Mutations in a minibinder against an archaeal probable inosine/xanthosine triphosphatase

A phenylalanine on a strand offers an aromatic surface at one end of an otherwise loop-rich, acidic site on the target, a probable inosine/xanthosine triphosphatase from Archaea. A 70-residue minibinder lays its first helix across this site. All structures and changes in binding described here are computational predictions, not measurements.

Target sequence: MEVAVGSENPVKVNAAGAVFKKAFPTADVSVFGVSVQSGVPEQPLEADVAHGARNRALAAIGARGSDYGVGIEAGIIFEPHMNEHIDVQYCCVIDKTGHATWGIGPGFCYPPEVLRQVNDGRTVGEAMSDISQENRIGSRGGAIGYLSKGLMDRIALTEQAVTMALIPRIRSELYSAAPKRRATC

Starting binder sequence: SEKERKEKIAYILRLLINANKNIIAYSKRGLRKKEKKGAKKGDKEEISLRKEIEEAEKIIAILEKLLAAV

This is the structural model for those sequences.
Amino acid sequence: MEVAVGSENPVKVNAAGAVFKKAFPTADVSVFGVSVQSGVPEQPLEADVAHGARNRALAAIGARGSDYGVGIEAGIIFEPHMNEHIDVQYCCVIDKTGHATWGIGPGFCYPPEVLRQVNDGRTVGEAMSDISQENRIGSRGGAIGYLSKGLMDRIALTEQAVTMALIPRIRSELYSAAPKRRATC
Amino acid sequence: SEKERKEKIAYILRLLINANKNIIAYSKRGLRKKEKKGAKKGDKEEISLRKEIEEAEKIIAILEKLLAAV
Repeated sequence: MEVAVGSENPVKVNAAGAVFKKAFPTADVSVFGVSVQSGVPEQPLEADVAHGARNRALAAIGARGSDYGVGIEAGIIFEPHMNEHIDVQYCCVIDKTGHATWGIGPGFCYPPEVLRQVNDGRTVGEAMSDISQENRIGSRGGAIGYLSKGLMDRIALTEQAVTMALIPRIRSELYSAAPKRRATC
Repeated sequence: SEKERKEKIAYILRLLINANKNIIAYSKRGLRKKEKKGAKKGDKEEISLRKEIEEAEKIIAILEKLLAAV
């Protein structure tokens, strides 16, 4: 089982590898990263988060005909019932048949000042550096690591997004187009 | 009910306002990148980005008035 991840970011590649190995323990899983174009802006918002994840998965599987392509994209979505902007990671897993399965990792709200700076055209990383007064917030588990005081880190968030996208493949018998036949007495 | 209709209208107005705020955020990010690269003031791309910001701001102002009336 060969898995191509549409990023060379070690966090994304290692997270995908760890989850695929746990999800398919009898398979010989080989995982590698591929540098790809996401087709979306650097700080994706709304639909661009999903577009980036899909584009990365498609480009990755196409690079050398792997069994799976994995695309992972972080960004911000607006939830109108909460009236809140939520950080999320989307994961798209595409197989050789072109079938896509999706997952969304855990979401959290940013401080208002982070959102104000993002709305002014900055990235979350730039805004977090200003707020934390640290030079390298991304190297210490990212915004989630800082904001949660270490309760959660970027690796754990990424693994959860991949896990969510794999659920329909782990229990593929339940996600088939045809309902299961009931036993008759 | 009229209450459910008003809530649905407010929900949609918030989505439209947010969509225009995202256009502004993307346009400002583009302007910031051009400024960092030393792009000449008044080039075609800069003018287009600034026009998008102005148009989105006008639309937001209208939508915010509608939302306040709900």

Each mutant is built on the running best, initially the starting design, and compared with it. The first combines L15F and Y26F. Binder Leu15 rests on target Pro80, while binder Tyr26 lies against target Pro41 and Leu45 and hydrogen-bonds to Asp48 and the Leu45 backbone. The predicted binding verdict is strongly unfavorable. No reliable pose emerges, so the loss of the tyrosine hydroxyl and the added bulk at position 15 are only possible causes.

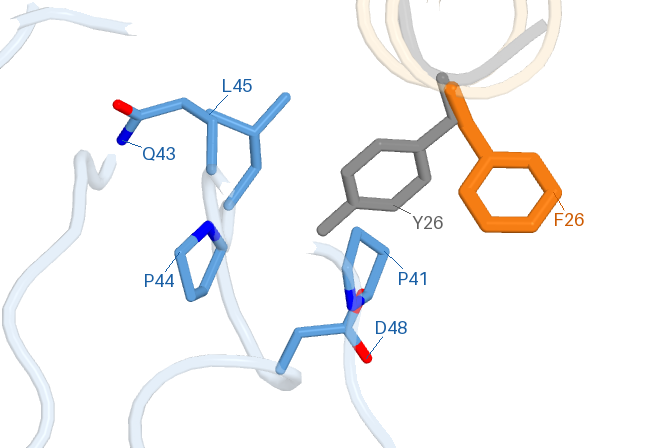
Y26F beside target Pro41, Leu45 and Asp48, with the old side chain gray, the new one orange and target residues blue. These views use one predicted model apiece and draw its polar contacts as dashes; some don't hold up in repeat predictions, and the text doesn't count them.

Y11K, N22L, R29I and R32S span the interface helix. Binder Tyr11 touches target Pro80 and His81, binder Asn22 meets target Leu45, and both arginines lie against target Gly121. With these mutations in place, the binder is predicted to fall far short of the running best. Its placement is uncertain, and no single mutation can be blamed.

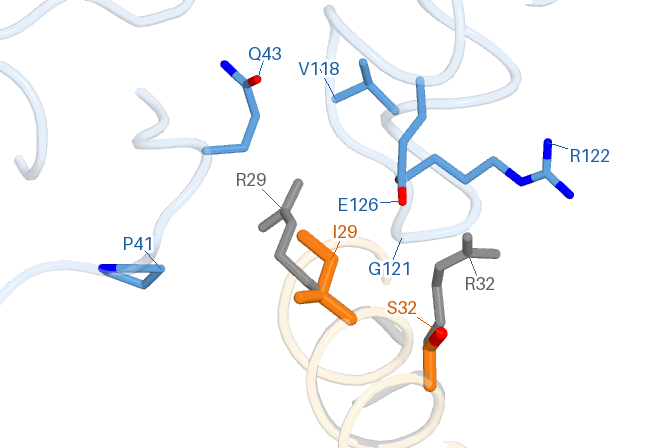
R29I and R32S, laid onto the earlier design's pose, near target Gly121, Arg122 and Glu126.

A25S and R32A alter binder Ala25, which sits against target Asn119, and binder Arg32, which contacts target Gly121 and the like-charged Arg122. Provided both are present, the binder's hold is expected to loosen sharply. There is no dependable pose, but any relief of charge repulsion seems outweighed by lost arginine packing or a more polar position 25.

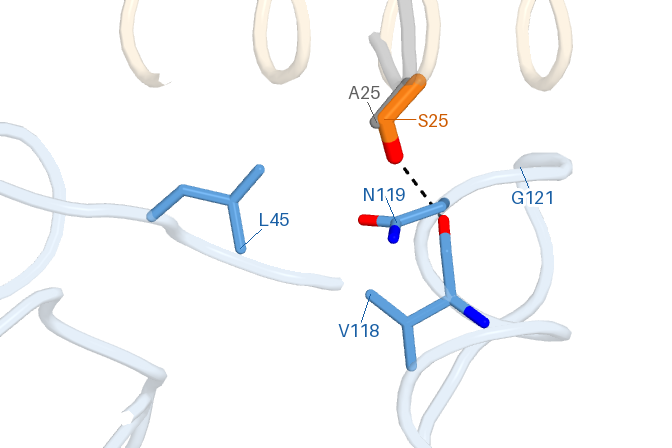
A25S near target Val118, Asn119 and Gly121.

A25N and R32W put larger side chains at the same positions, facing target Asn119, Gly121 and Arg122. For this pair, the computed verdict is unfavorable. The complex is again poorly defined, and crowding where alanine fits is one possible explanation.

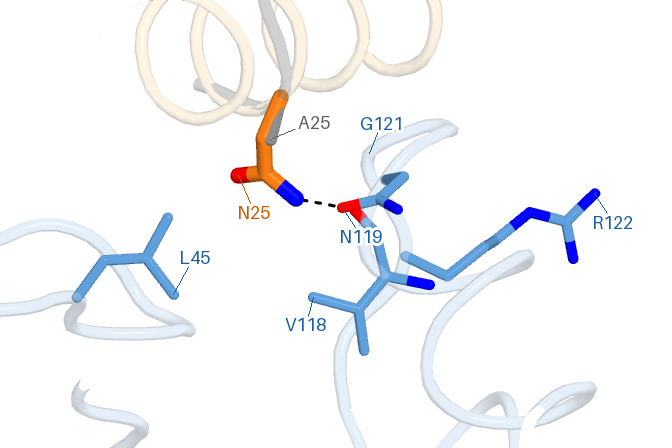
A25N near target Leu45, Val118 and Asn119.

N18H accompanies Y26P. Binder Asn18 hydrogen-bonds to target Glu46 and His85 and leans on Phe78, while binder Tyr26 engages the target loop around Leu45. With these in place, the modelled binder greatly underperforms the running best. No clear binding mode is found. Proline probably disturbs the helix, and histidine may not reproduce the amide's hydrogen bonds.

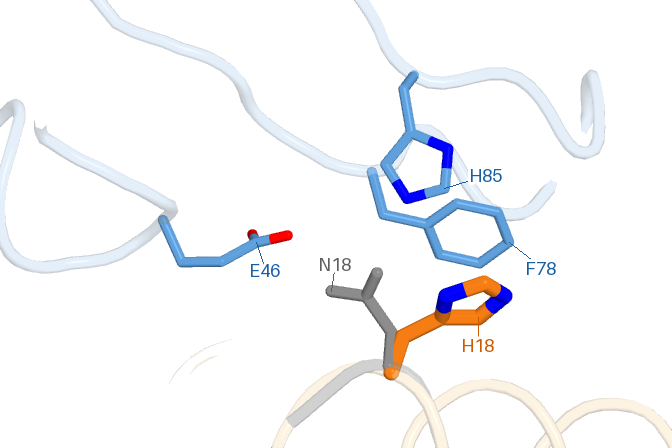
N18H among target Glu46, Phe78 and His85.

I24V and Y26Q shorten binder Ile24, which grazes target Asn119, and replace the tyrosine bonded to target Leu45 and Asp48. With both present, the predicted hold stays about the same, and neither is kept. Binder Gln26 still covers target Pro41 and Leu45 and bonds to the Gln43 backbone, while binder Arg29 gains a bond to the target Arg122 backbone. Glutamine may stand in for tyrosine because it also combines packing with a polar tip.

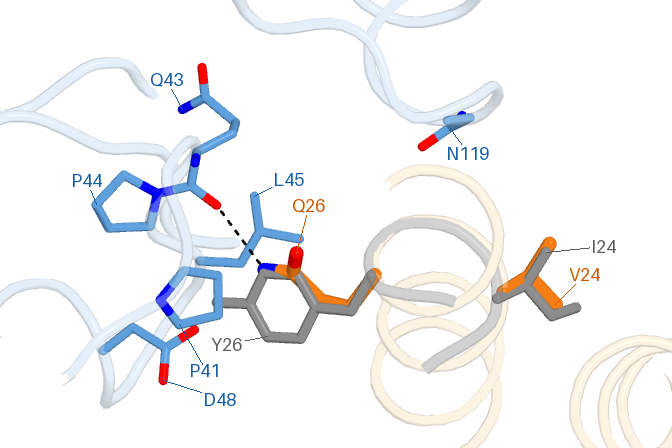
Y26Q and I24V with target Pro41, Gln43, Leu45, Asp48 and Asn119.

I24V returns with S48A. Binder Ile24 is at the interface edge, and binder Ser48, on the second helix, has no lasting target contact. The predicted verdict is favorable, and this mutant becomes the running best. Binder Val24 still only brushes target Asn119, and the new alanine makes no steady contact, although binder Arg14 gains a hydrogen bond to the target Pro80 backbone. Contacts at the mutated positions do not explain the gain; alanine's preference for helices may contribute.

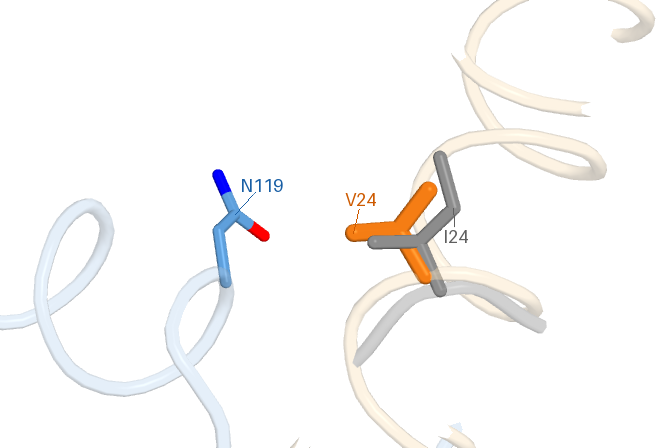
I24V beside target Asn119.

Y11V and K21Q replace binder Tyr11, which lies on target Pro80 and His81, and binder Lys21, which has no stable partner. With them in place, the binder is predicted to outperform the running best, and both are carried forward. Binder Val11 keeps the tyrosine's partners, and binder Gln21 just reaches target Asn119. A compact hydrophobic group apparently suffices at position 11, though neither mutation is tested alone.

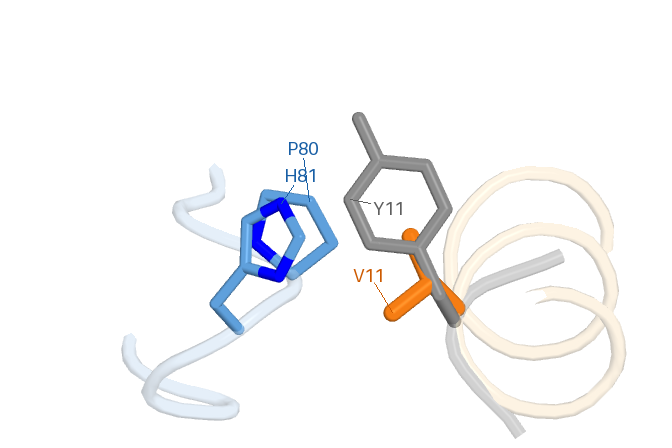
Y11V against target Pro80 and His81.

R14Q, Y26M, R29M and R32E come together, replacing the loop-binding tyrosine and three arginines. In the running best, binder Arg14 contacts target Phe78, Asn83 and the Pro80 backbone, binder Arg29 forms salt bridges with target Glu42 and Glu126, and binder Arg32 pairs with target Asp120. Given these mutations, the hold is expected to loosen greatly. No trustworthy pose results, plausibly because so much positive charge is withdrawn from an acidic surface.

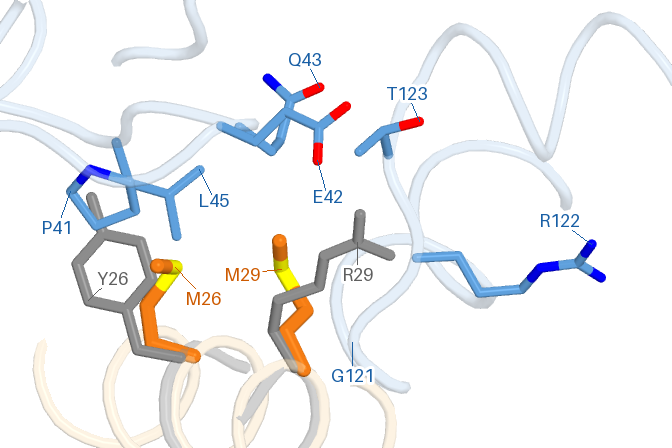
Y26M and R29M, laid onto the earlier design's pose, near target Pro41, Glu42, Leu45 and Gly121.

V11A and R14I change the binder residues covering target Phe78, Pro80, His81 and Asn83. Here the computed verdict is strongly unfavorable. Binder Ala11 loses steady contact, and binder Ile14 retains only target Phe78. Alanine is probably too short to reach the loop, and isoleucine's side chain cannot donate the hydrogen bond to the target Pro80 backbone.

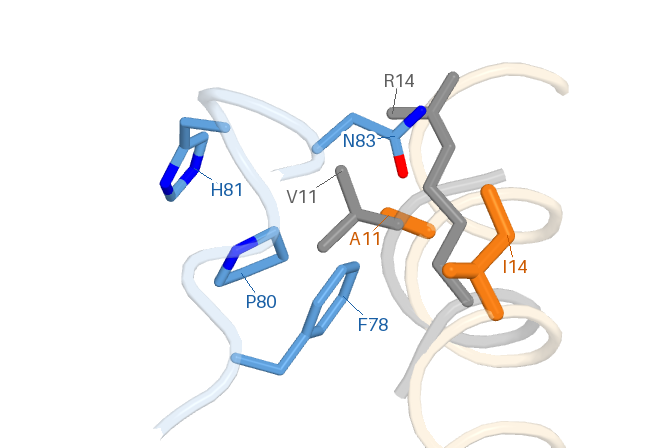
R14I and V11A with target Phe78, Pro80, His81 and Asn83.

R14E, L15Y, K28Q and R32Y affect both ends of the interface. Binder Arg14 and Leu15 contact target Phe78 and Pro80, while binder Lys28 and Arg32 form salt bridges with target Asp120. So altered, the binder is predicted to trail the running best by a wide margin. Its position is unresolved, but lost charge complementarity is again a reasonable inference.

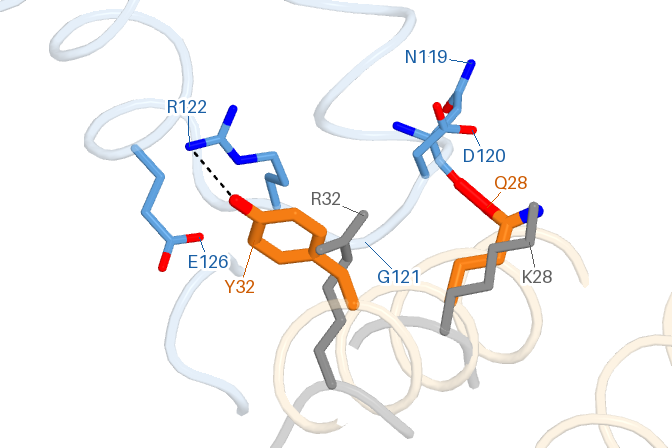
R32Y and K28Q near target Asp120, Gly121 and Arg122.

A19Y and R29Q replace binder Ala19, which has no regular contact, and the arginine paired with target Glu42 and Glu126. Provided both are present, the modelled hold is roughly unchanged, and the running best stands. Binder Tyr19 finds no partner. Binder Gln29 lies against target Gln43 and Gly121 and bonds to the Gln43 backbone, while binder Arg32 switches from target Asp120 to Glu126. These new contacts may offset the lost salt bridges.

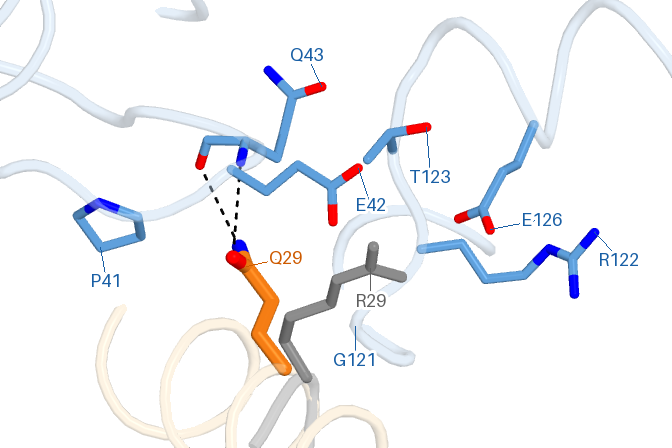
R29Q among target Glu42, Gln43, Gly121 and Glu126.

R29Q recurs with L15K, N22T and K36R. Binder Arg29 pairs with the same glutamates, binder Leu15 touches target Phe78 and Pro80, binder Asn22 meets target Leu45, and binder Lys36 lacks a steady partner. With these in place, the binder is predicted to outperform the running best, and replaces it. Binder Lys15 keeps target Pro80, binder Thr22 keeps target Leu45, and binder Gln29 and Arg32 rearrange much as before, with the arginine also bonding to the target Gly121 backbone. Binder Arg36 now forms a salt bridge with target Glu42. Re-engaging that glutamate may explain the gain, although K36R is not isolated.

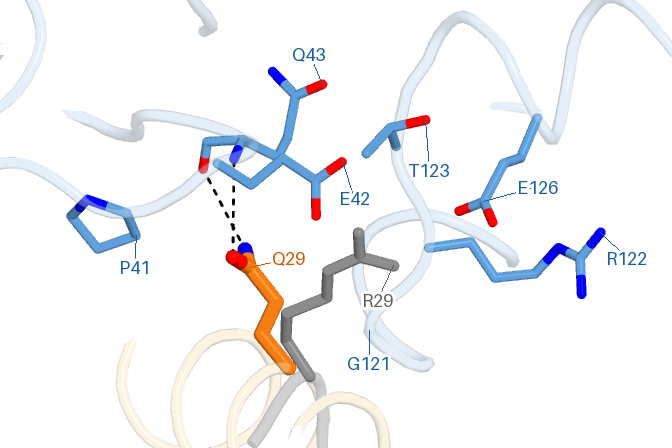
R29Q with target Pro41, Glu42, Gln43 and Gly121.

N18D and V24D introduce acids at binder Asn18, bonded to target Glu46 and His85, and binder Val24, which skims target Asn119. With both present, the predicted hold loosens markedly. Binder Asp18 retains target Phe78 and His85 but trades its bond with Glu46 for a close approach of like charges. That repulsion is the likelier cause, since binder Asp24 remains peripheral.

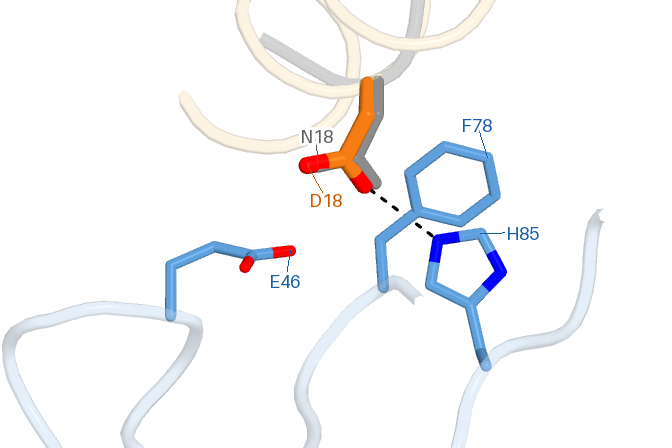
N18D among target Glu46, Phe78 and His85.

R14F and Q29T replace binder side chains that hydrogen-bond to the target backbone at Pro80 and Gln43, respectively. For this pair, the predicted verdict is strongly unfavorable. The binder cannot be placed reliably, but phenylalanine has no side-chain donor, and threonine may be too short to reach the loop.

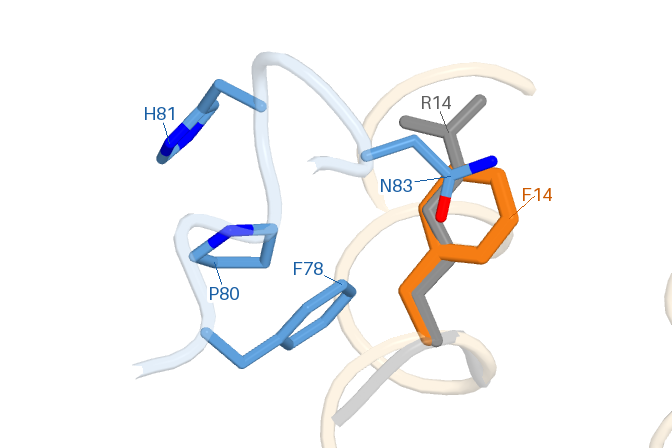
R14F, laid onto the earlier design's pose, near target Phe78, Pro80 and Asn83.

The best design overall carries Y11V, L15K, K21Q, N22T, I24V, R29Q, K36R and S48A. It is predicted to bind far better than the starting design, through a confidently modelled interface.

Final binder sequence: SEKERKEKIAVILRKLINANQTIVAYSKQGLRKKERKGAKKGDKEEIALRKEIEEAEKIIAILEKLLAAV

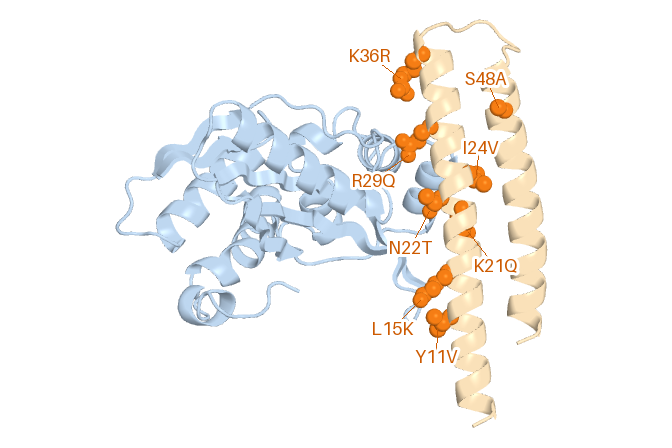
The final complex, with the target pale blue, the binder pale orange and side chains that differ from the start as orange spheres.

The predictions favor a helix that combines packing with hydrogen bonds along its length. Around target Phe78 and Pro80, they favor a hydrophobic residue larger than alanine at binder position 11, arginine at 14 and a neutral amide at 18. In the middle of the binder helix, they favor alanine at 25 and a side chain that both packs and hydrogen-bonds at 26, either tyrosine or glutamine. Binder position 29 accepts a long polar residue, arginine or glutamine, and binder Lys28, Arg32 and Arg36 complement target Asp120, Glu126 and Glu42, respectively. The predictions disfavor an acid facing target Glu46, proline within the helix, and replacement of binder Arg14 or Arg32. Because every mutant combines mutations, these preferences for individual positions remain inferences.